Reading the interface of a GABARAPL1 minibinder

The surface this binder covers on gamma-aminobutyric acid receptor-associated protein-like 1 (GABARAPL1) runs across a strand edge and its neighboring helices, mixing hydrophobic side chains with many lysines and arginines. The binder is helical and 69 residues long.

Target sequence: MKFQYKEDHPFEYRKKEGEKIRKKYPDRVPVIVEKAPKARVPDLDKRKYLVPSDLTVGQFYFLIRKRIHLRPEDALFFFVNNTIPPTSATMGQLYEDNREEDYFLYVAYSDESVYGK

Starting binder: SEEKDKEYDALLKIMTRKYKKYLKTGKVSAKKMDLLEDILQLLTEAPLSNTEKHEKKLKKLVKAYKKEQ

Here is the predicted structure of the unmutated complex.
């Protein structure tokens, strides 16, 4: 998946930042949240988040919906590694299973149930 | 500062616990829940963004949250 955060920052910078965050905040996970390509939903004004490990994916989903001002009837989907993550998992578990080598978890959001459409 | 970071981390833990409780029980007003979510949004942002503006907004939201029944 394509993320602007990776375009803006070289790998070594991102890895040093991610490692530092994990050491300083062991109960949080560093997450990059960006709009998927071609998605017809608002962009976020902030893309880097330090999310409590024990917050569920579903709970974080509701926070993101609020940030982009979606109505209850508007569809929104998360994608991690081209897969919709289970809402009952914790962000800590999602991070452990899916973090990249730079120590960030990358989450895309879209109004479509298939990434990039 | 390191002391401010610890203060924000402690607040994040408290607010996360309350958020999870209110989502489970539903025993919270819509307005109080809205304020709590706004506080969580600020606390989950990277700590390097506009610290003075961020702190001012956070203090205002926490004050409103504490007053809300």
């Amino acid at each position: 998946m394509k993320f602007q955060y990776k375009e803006d920052h070289p790998f070594e910078y991102r890895k040093k930042e991610g490692e530092k965050i994990r050491k300083k905040y062991p109960d949080r996970v560093p997450v990059i949240v960006e709009k998927a390509p071609k998605a017809r939903v608002p962009d976020l004004d902030k893309r880097k988040y330090l999310v409590p490990s024990d917050l569920t994916v579903g709970q974080f989903y509701f926070l993101i919906r609020k940030r982009i001002h979606l109505r209850p009837e508007d569809a929104l989907f998360f994608f991690v590694n081209n897969t919709i993550p289970p809402t009952s998992a914790t962000m800590g578990q999602l991070y452990e299973d899916n973090r990249e080598e730079d120590y960030f978890l990358y989450v895309a959001y879209s109004d479509e149930s298939v990434y990039g459409k | 500062s390191e002391e401010k970071d610890k203060e924000y981390d402690a607040l994040l833990k408290i607010m996360t616990r309350k958020y999870k409780k209110y989502l489970k029980t539903g025993k919270v007003s819509a307005k109080k829940m809205d304020l709590l979510e706004d506080i969580l949004q600020l606390l989950t942002e990277a700590p390097l963004s506009n610290t003075e503006k961020h702190e001012k907004k956070l203090k205002k939201l926490v004050k409103a949250y504490k007053k809300e029944q």

Every structure and binding effect described here is predicted by computation, not measured. Substitutions are made in the baseline, the best binder so far.

1. Is E37H with P47R likely to strengthen binding? In binder helix 2, E37 rests against target L63 and forms a salt bridge with K66, while binder P47 has no steady partner. Prediction: No, it probably weakens it greatly. No reliable bound arrangement emerges. Removing an acid and adding a base may suit this basic surface poorly.

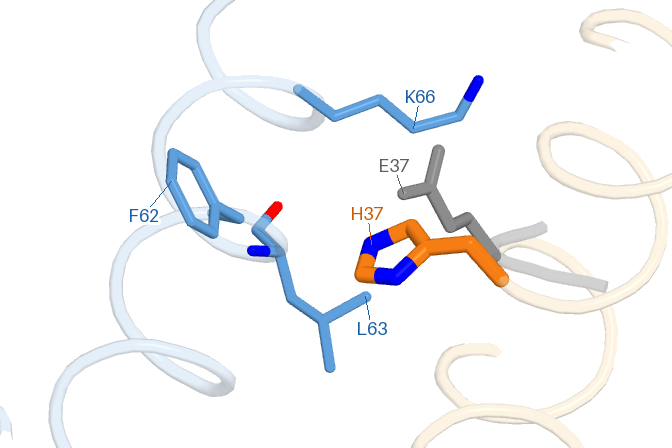
E37H overlaid on the earlier pose near target F62, L63 and K66, with the old side chain gray, the new one orange and target residues blue. These views use one predicted model apiece and draw its polar contacts as dashes; only those that persist from model to model count as bonds in the text.

2. Does A46Q rate as better, worse or a tie? Binder A46, in helix 2, touches target K48, and their backbones share a hydrogen bond. Prediction: Tie. Glutamine keeps both interactions and reaches target Y49 and L50, but the extra contact brings no evident benefit.

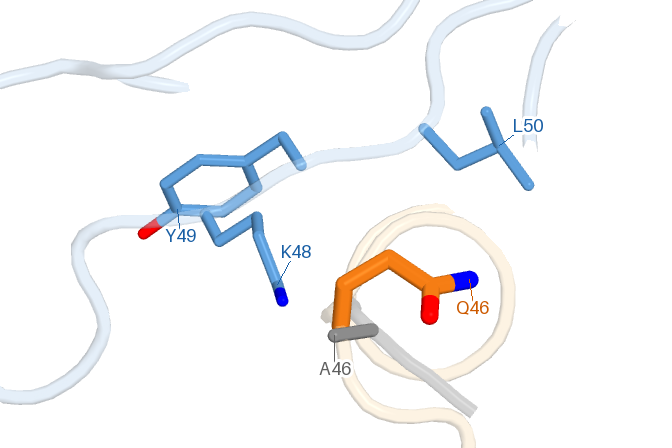
A46Q beside target K48, Y49 and L50.

3. Is D5Y with D34F better, worse or the same as the baseline? Binder D5 (helix 1) and D34 (helix 2) form salt bridges with target K24 and K66, respectively. Prediction: Much worse. The binder cannot be placed with confidence, perhaps because aromatic rings cannot replace those charge pairs.

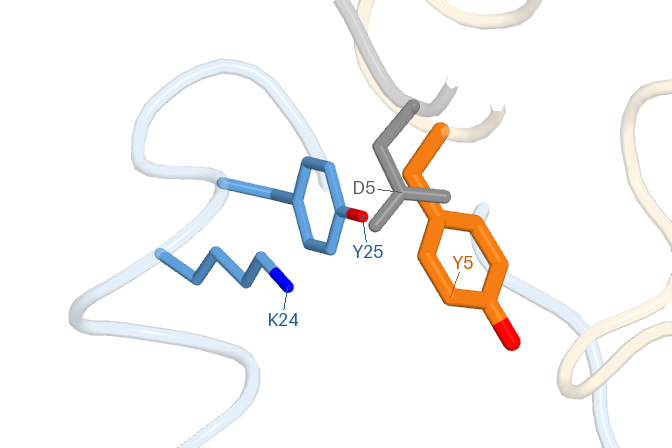
D5Y beside target K24 and Y25.

4. What affinity change is expected from D9Y with A46T? Binder D9, in helix 1, pairs with target R28, and binder A46 meets target K48. Prediction: A decrease. Tyrosine hydrogen-bonds to target D27 and still touches R28, but the salt bridge disappears, as does binder K13's bridge to D27. Threonine makes the same contacts as the harmless glutamine of design 2, so suspicion falls on D9Y.

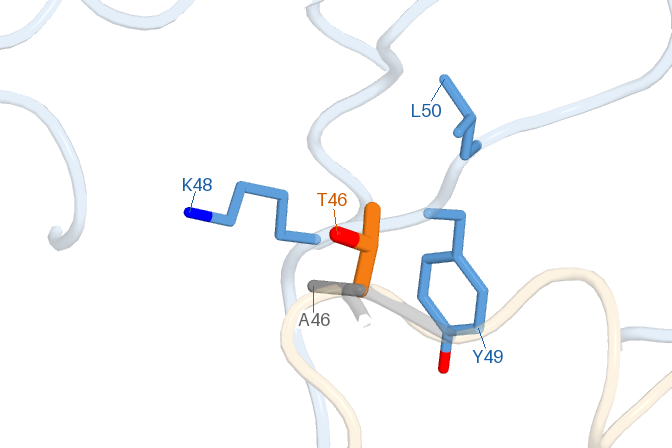
A46T beside target K48, Y49 and L50.

5. Are D9P and K20F likely to tighten binding? In helix 1, binder D9 bridges to target R28, and binder K20 hydrogen-bonds to the backbone of target D54. Prediction: No, they probably weaken it greatly. Proline merely touches R28, phenylalanine lies against target Q59, F62 and L63, and contacts along the helix rearrange. Proline may distort the helix, though either substitution could be responsible.

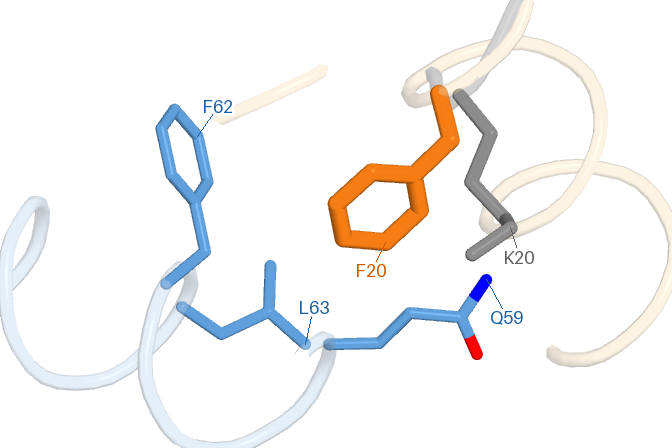
K20F near target Q59, F62 and L63, with the old binder overlaid on the new pose.

6. Better, worse or tie: which fits D5V with L42D? Binder D5 pairs with target K24, while binder L42, in helix 2, makes no lasting target contact. Prediction: Worse. Valine touches target Y25, and the new aspartate finds no partner. The lost salt bridge may matter, as may aspartate's poor fit in helices.

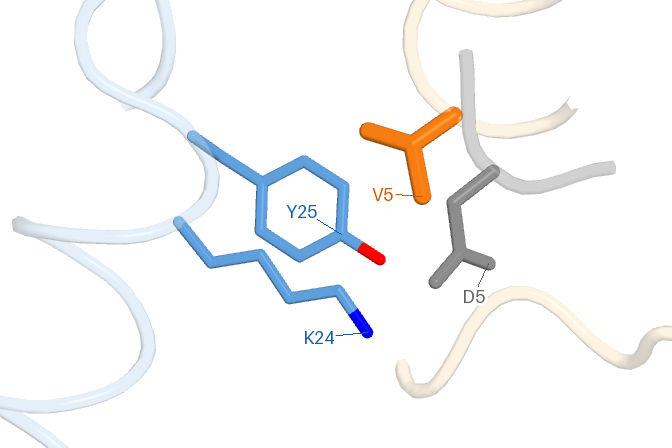
D5V beside target K24 and Y25.

7. How does L12K with E37Q compare with the baseline? Binder L12, in helix 1, sits against target R28 and P52, and binder E37 meets target L63 and K66. Prediction: Much worse. The modelled complex is too uncertain to show contacts. As in design 1, the binder becomes more positive, plausibly a liability facing arginine and lysine.

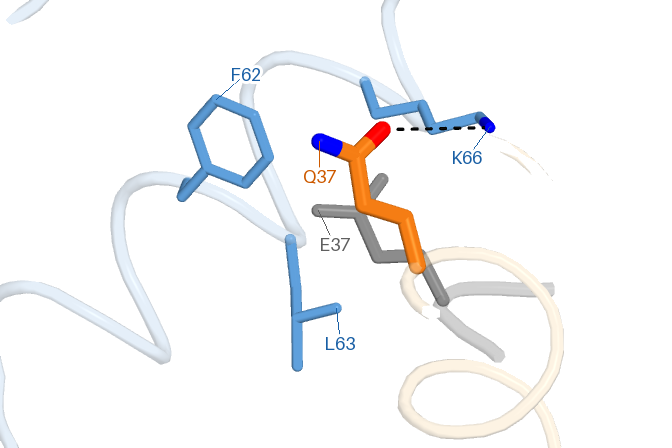
E37Q beside target F62, L63 and K66.

8. What is K20I expected to do to affinity? Binder K20 donates a hydrogen bond to the backbone of target D54. Prediction: A decrease. Isoleucine touches that residue, but its side chain cannot hydrogen-bond, a likely cost. Binder Y19 also loses contact with target L63, and binder E37 loses its salt bridge.

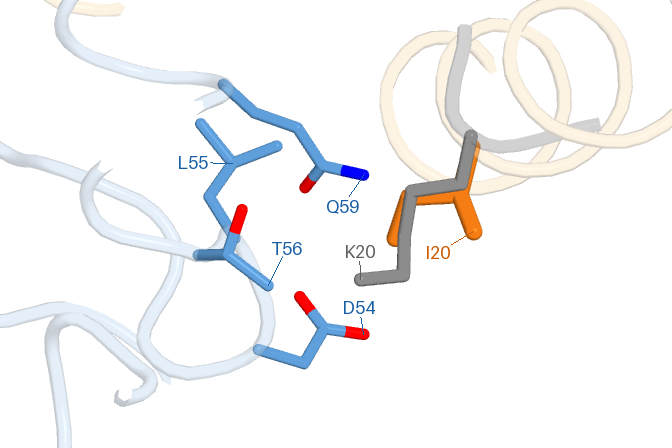
K20I beside target D54, L55, T56 and Q59.

9. Is Q41I with L48F likely to strengthen binding? In helix 2, binder Q41 hydrogen-bonds to target L63's backbone and touches R67, while binder L48 has no steady partner. Prediction: Yes, likely by a large margin. Isoleucine lies against target L63 and R67, and phenylalanine reaches target I21, K48, Y49 and L50. Burying more hydrophobic surface may outweigh the loss of binder A46's backbone bond and E37's salt bridge. Both substitutions enter the baseline.

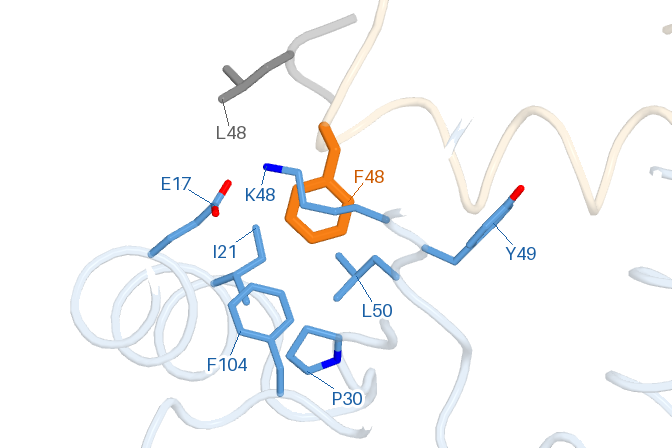
L48F among target I21, K48, Y49, L50 and their neighbors.

10. Does Y19Q with F48W rate as better, worse or a tie? Binder Y19, in helix 1, touches target L55 and Q59, and binder F48 covers the patch around target I21 and L50. Prediction: Tie. Glutamine hydrogen-bonds to Q59, while tryptophan keeps the patch, adds target P30 and bonds to E17. These gains may offset contacts lost along helix 1. Neither substitution is kept.

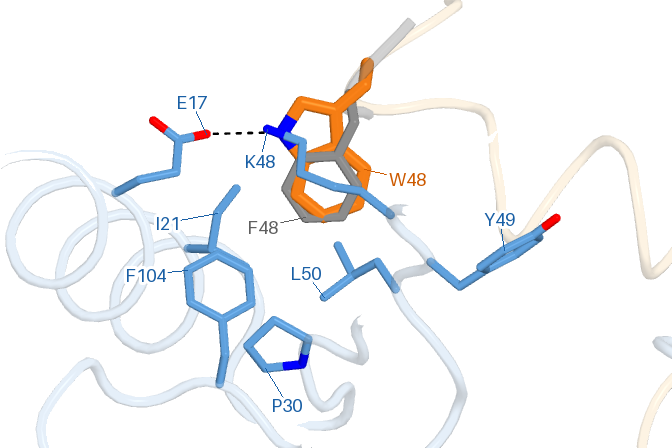
F48W among target E17, I21, P30, L50 and their neighbors.

11. Is E37D better, worse or the same as the baseline? Binder E37 currently leans on target L63 and K66. Prediction: Worse. Aspartate carries the same charge and touches the same residues, so the contacts do not explain the drop. Its shorter reach or weaker helix preference might.

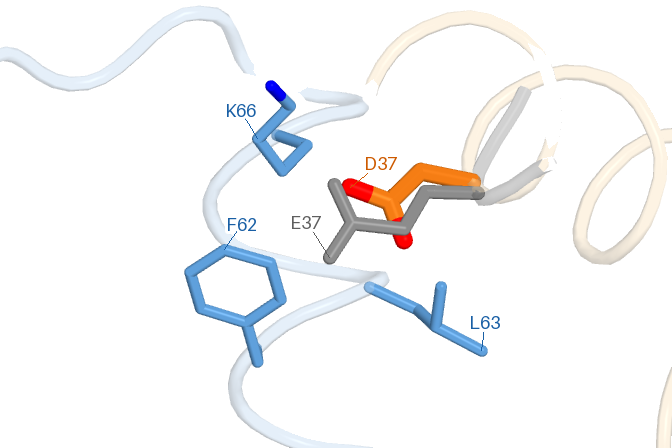
E37D beside target F62, L63 and K66.

12. What affinity change is expected from T44W with F48R? Binder T44, in helix 2, touches target Y49 and L50 and shares a backbone hydrogen bond with L50. Binder F48 covers the patch by target I21. Prediction: A large decrease. Tryptophan keeps the bond and contacts target Y49, V51, P52, L55, F60 and L63, while arginine finds no stable partner. The ring may be too bulky, or target lysines may repel the arginine.

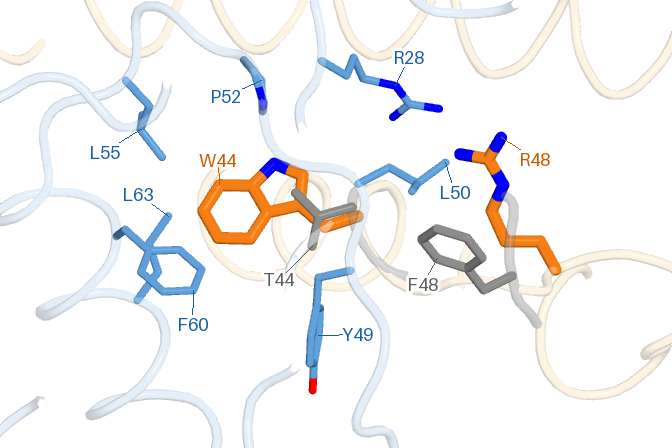
T44W and F48R, with target residues including Y49, L50, P52, F60 and L63.

13. Is F48D likely to strengthen binding? Binder F48 lies against target I21, K48, Y49 and L50. Prediction: No, probably neutral. Aspartate forms a salt bridge with target K48, and binder A46's backbone bond and E37's bridge return, apparently compensating for the ring. This hints that Q41I matters in design 9. The baseline keeps phenylalanine.

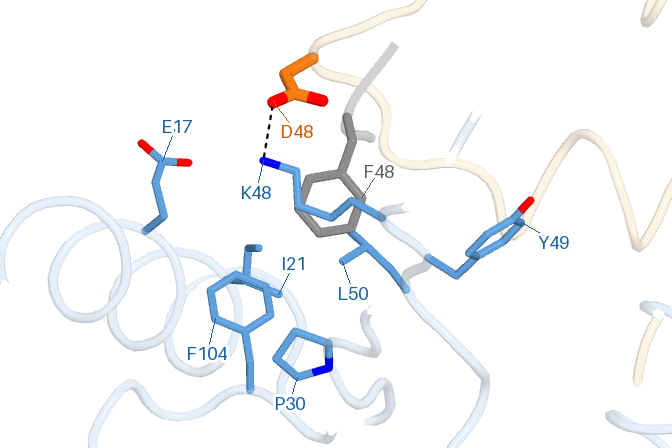
F48D among target I21, K48, Y49, L50 and their neighbors.

14. Better, worse or tie: which fits T44M? Binder T44 sits at the strand edge, against target Y49 and L50. Prediction: Better. Methionine preserves those contacts and the backbone bond, and extends to target V51, P52 and F60. Its flexible, nonpolar chain probably fills space that threonine cannot reach. T44M joins the baseline.

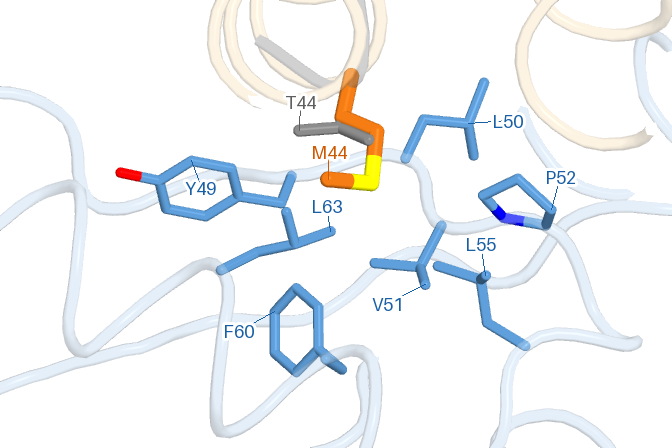
T44M among target Y49, L50, V51, P52, F60 and their neighbors.

15. How does D9S with V28I compare with the baseline? Binder D9 pairs with target R28 and touches Y25, but lies near the target's acidic D27. Binder V28, in a loop, has no regular target contact. Prediction: About the same. Serine hydrogen-bonds to R28, and isoleucine stays unengaged. Relief from repulsion may balance the lost salt bridge. The baseline stands.

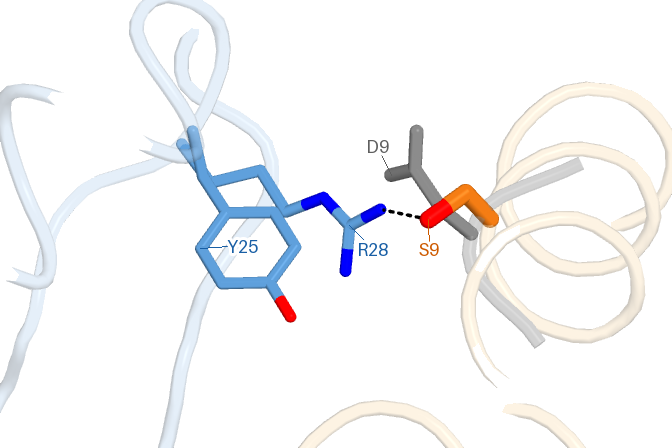
D9S beside target Y25 and R28.

16. What affinity change is expected from L12Q with H54D? Binder L12 touches target R28 and P52, while binder H54, in helix 3, has no steady partner. Prediction: An increase. Glutamine keeps leucine's contacts, and aspartate forms a salt bridge with target K46, although binder K13 loses its own with target D27. The new charge pair is a plausible cause, but neither substitution is tested alone. Both are kept.

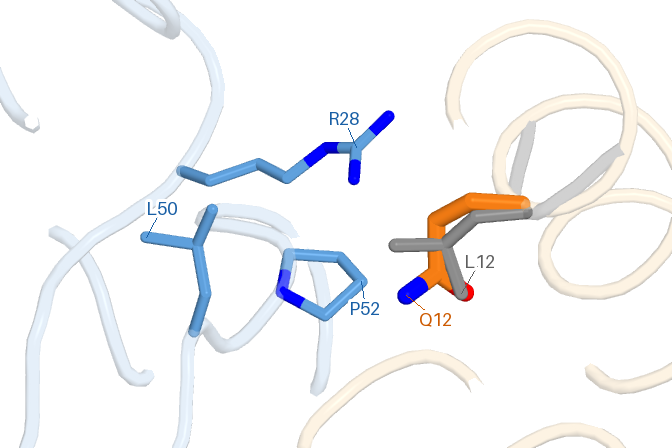
L12Q beside target R28, L50 and P52.

Design 16 is the best overall. It carries L12Q, Q41I, T44M, L48F and H54D, has a confidently modelled interface, and is predicted to bind far better than the start.

Final binder: SEEKDKEYDALQKIMTRKYKKYLKTGKVSAKKMDLLEDILILLMEAPFSNTEKDEKKLKKLVKAYKKEQ

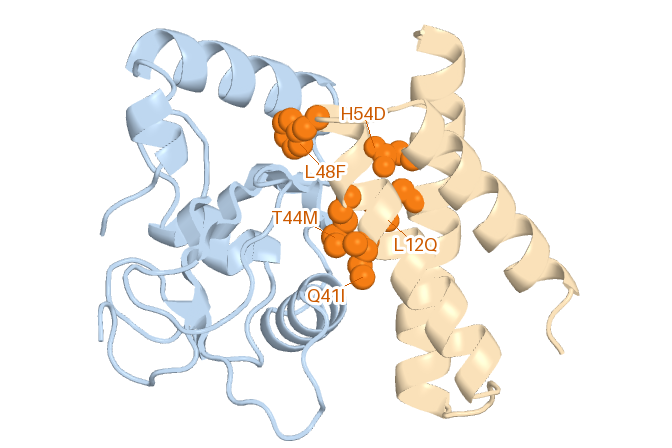
The final complex, with the target pale blue, the binder pale orange and side chains that differ from the start as orange spheres.

So what does this target want? The predictions favor a hydrophobic center on binder helix 2: methionine at 44, backbone-bonded to target L50 and reaching F60, and isoleucine at 41 against target L63. Binder position 48 accepts either an aromatic ring near target I21 or an aspartate paired with target K48.

Around that center, they favor acids at binder positions 34, 37 and 38 facing target K66, with glutamate preferred to aspartate at 37. Acids at binder 5, 9 and 54 complement target K24, R28 and K46, though serine appears tolerable at 9. At binder 20, hydrogen-bonding lysine fares better than isoleucine.

The warnings come mostly from paired substitutions, so they are less certain: avoid stripping away those acids, adding positive charge near the target's basic residues, putting proline in helix 1, or combining tryptophan at 44 with arginine at 48.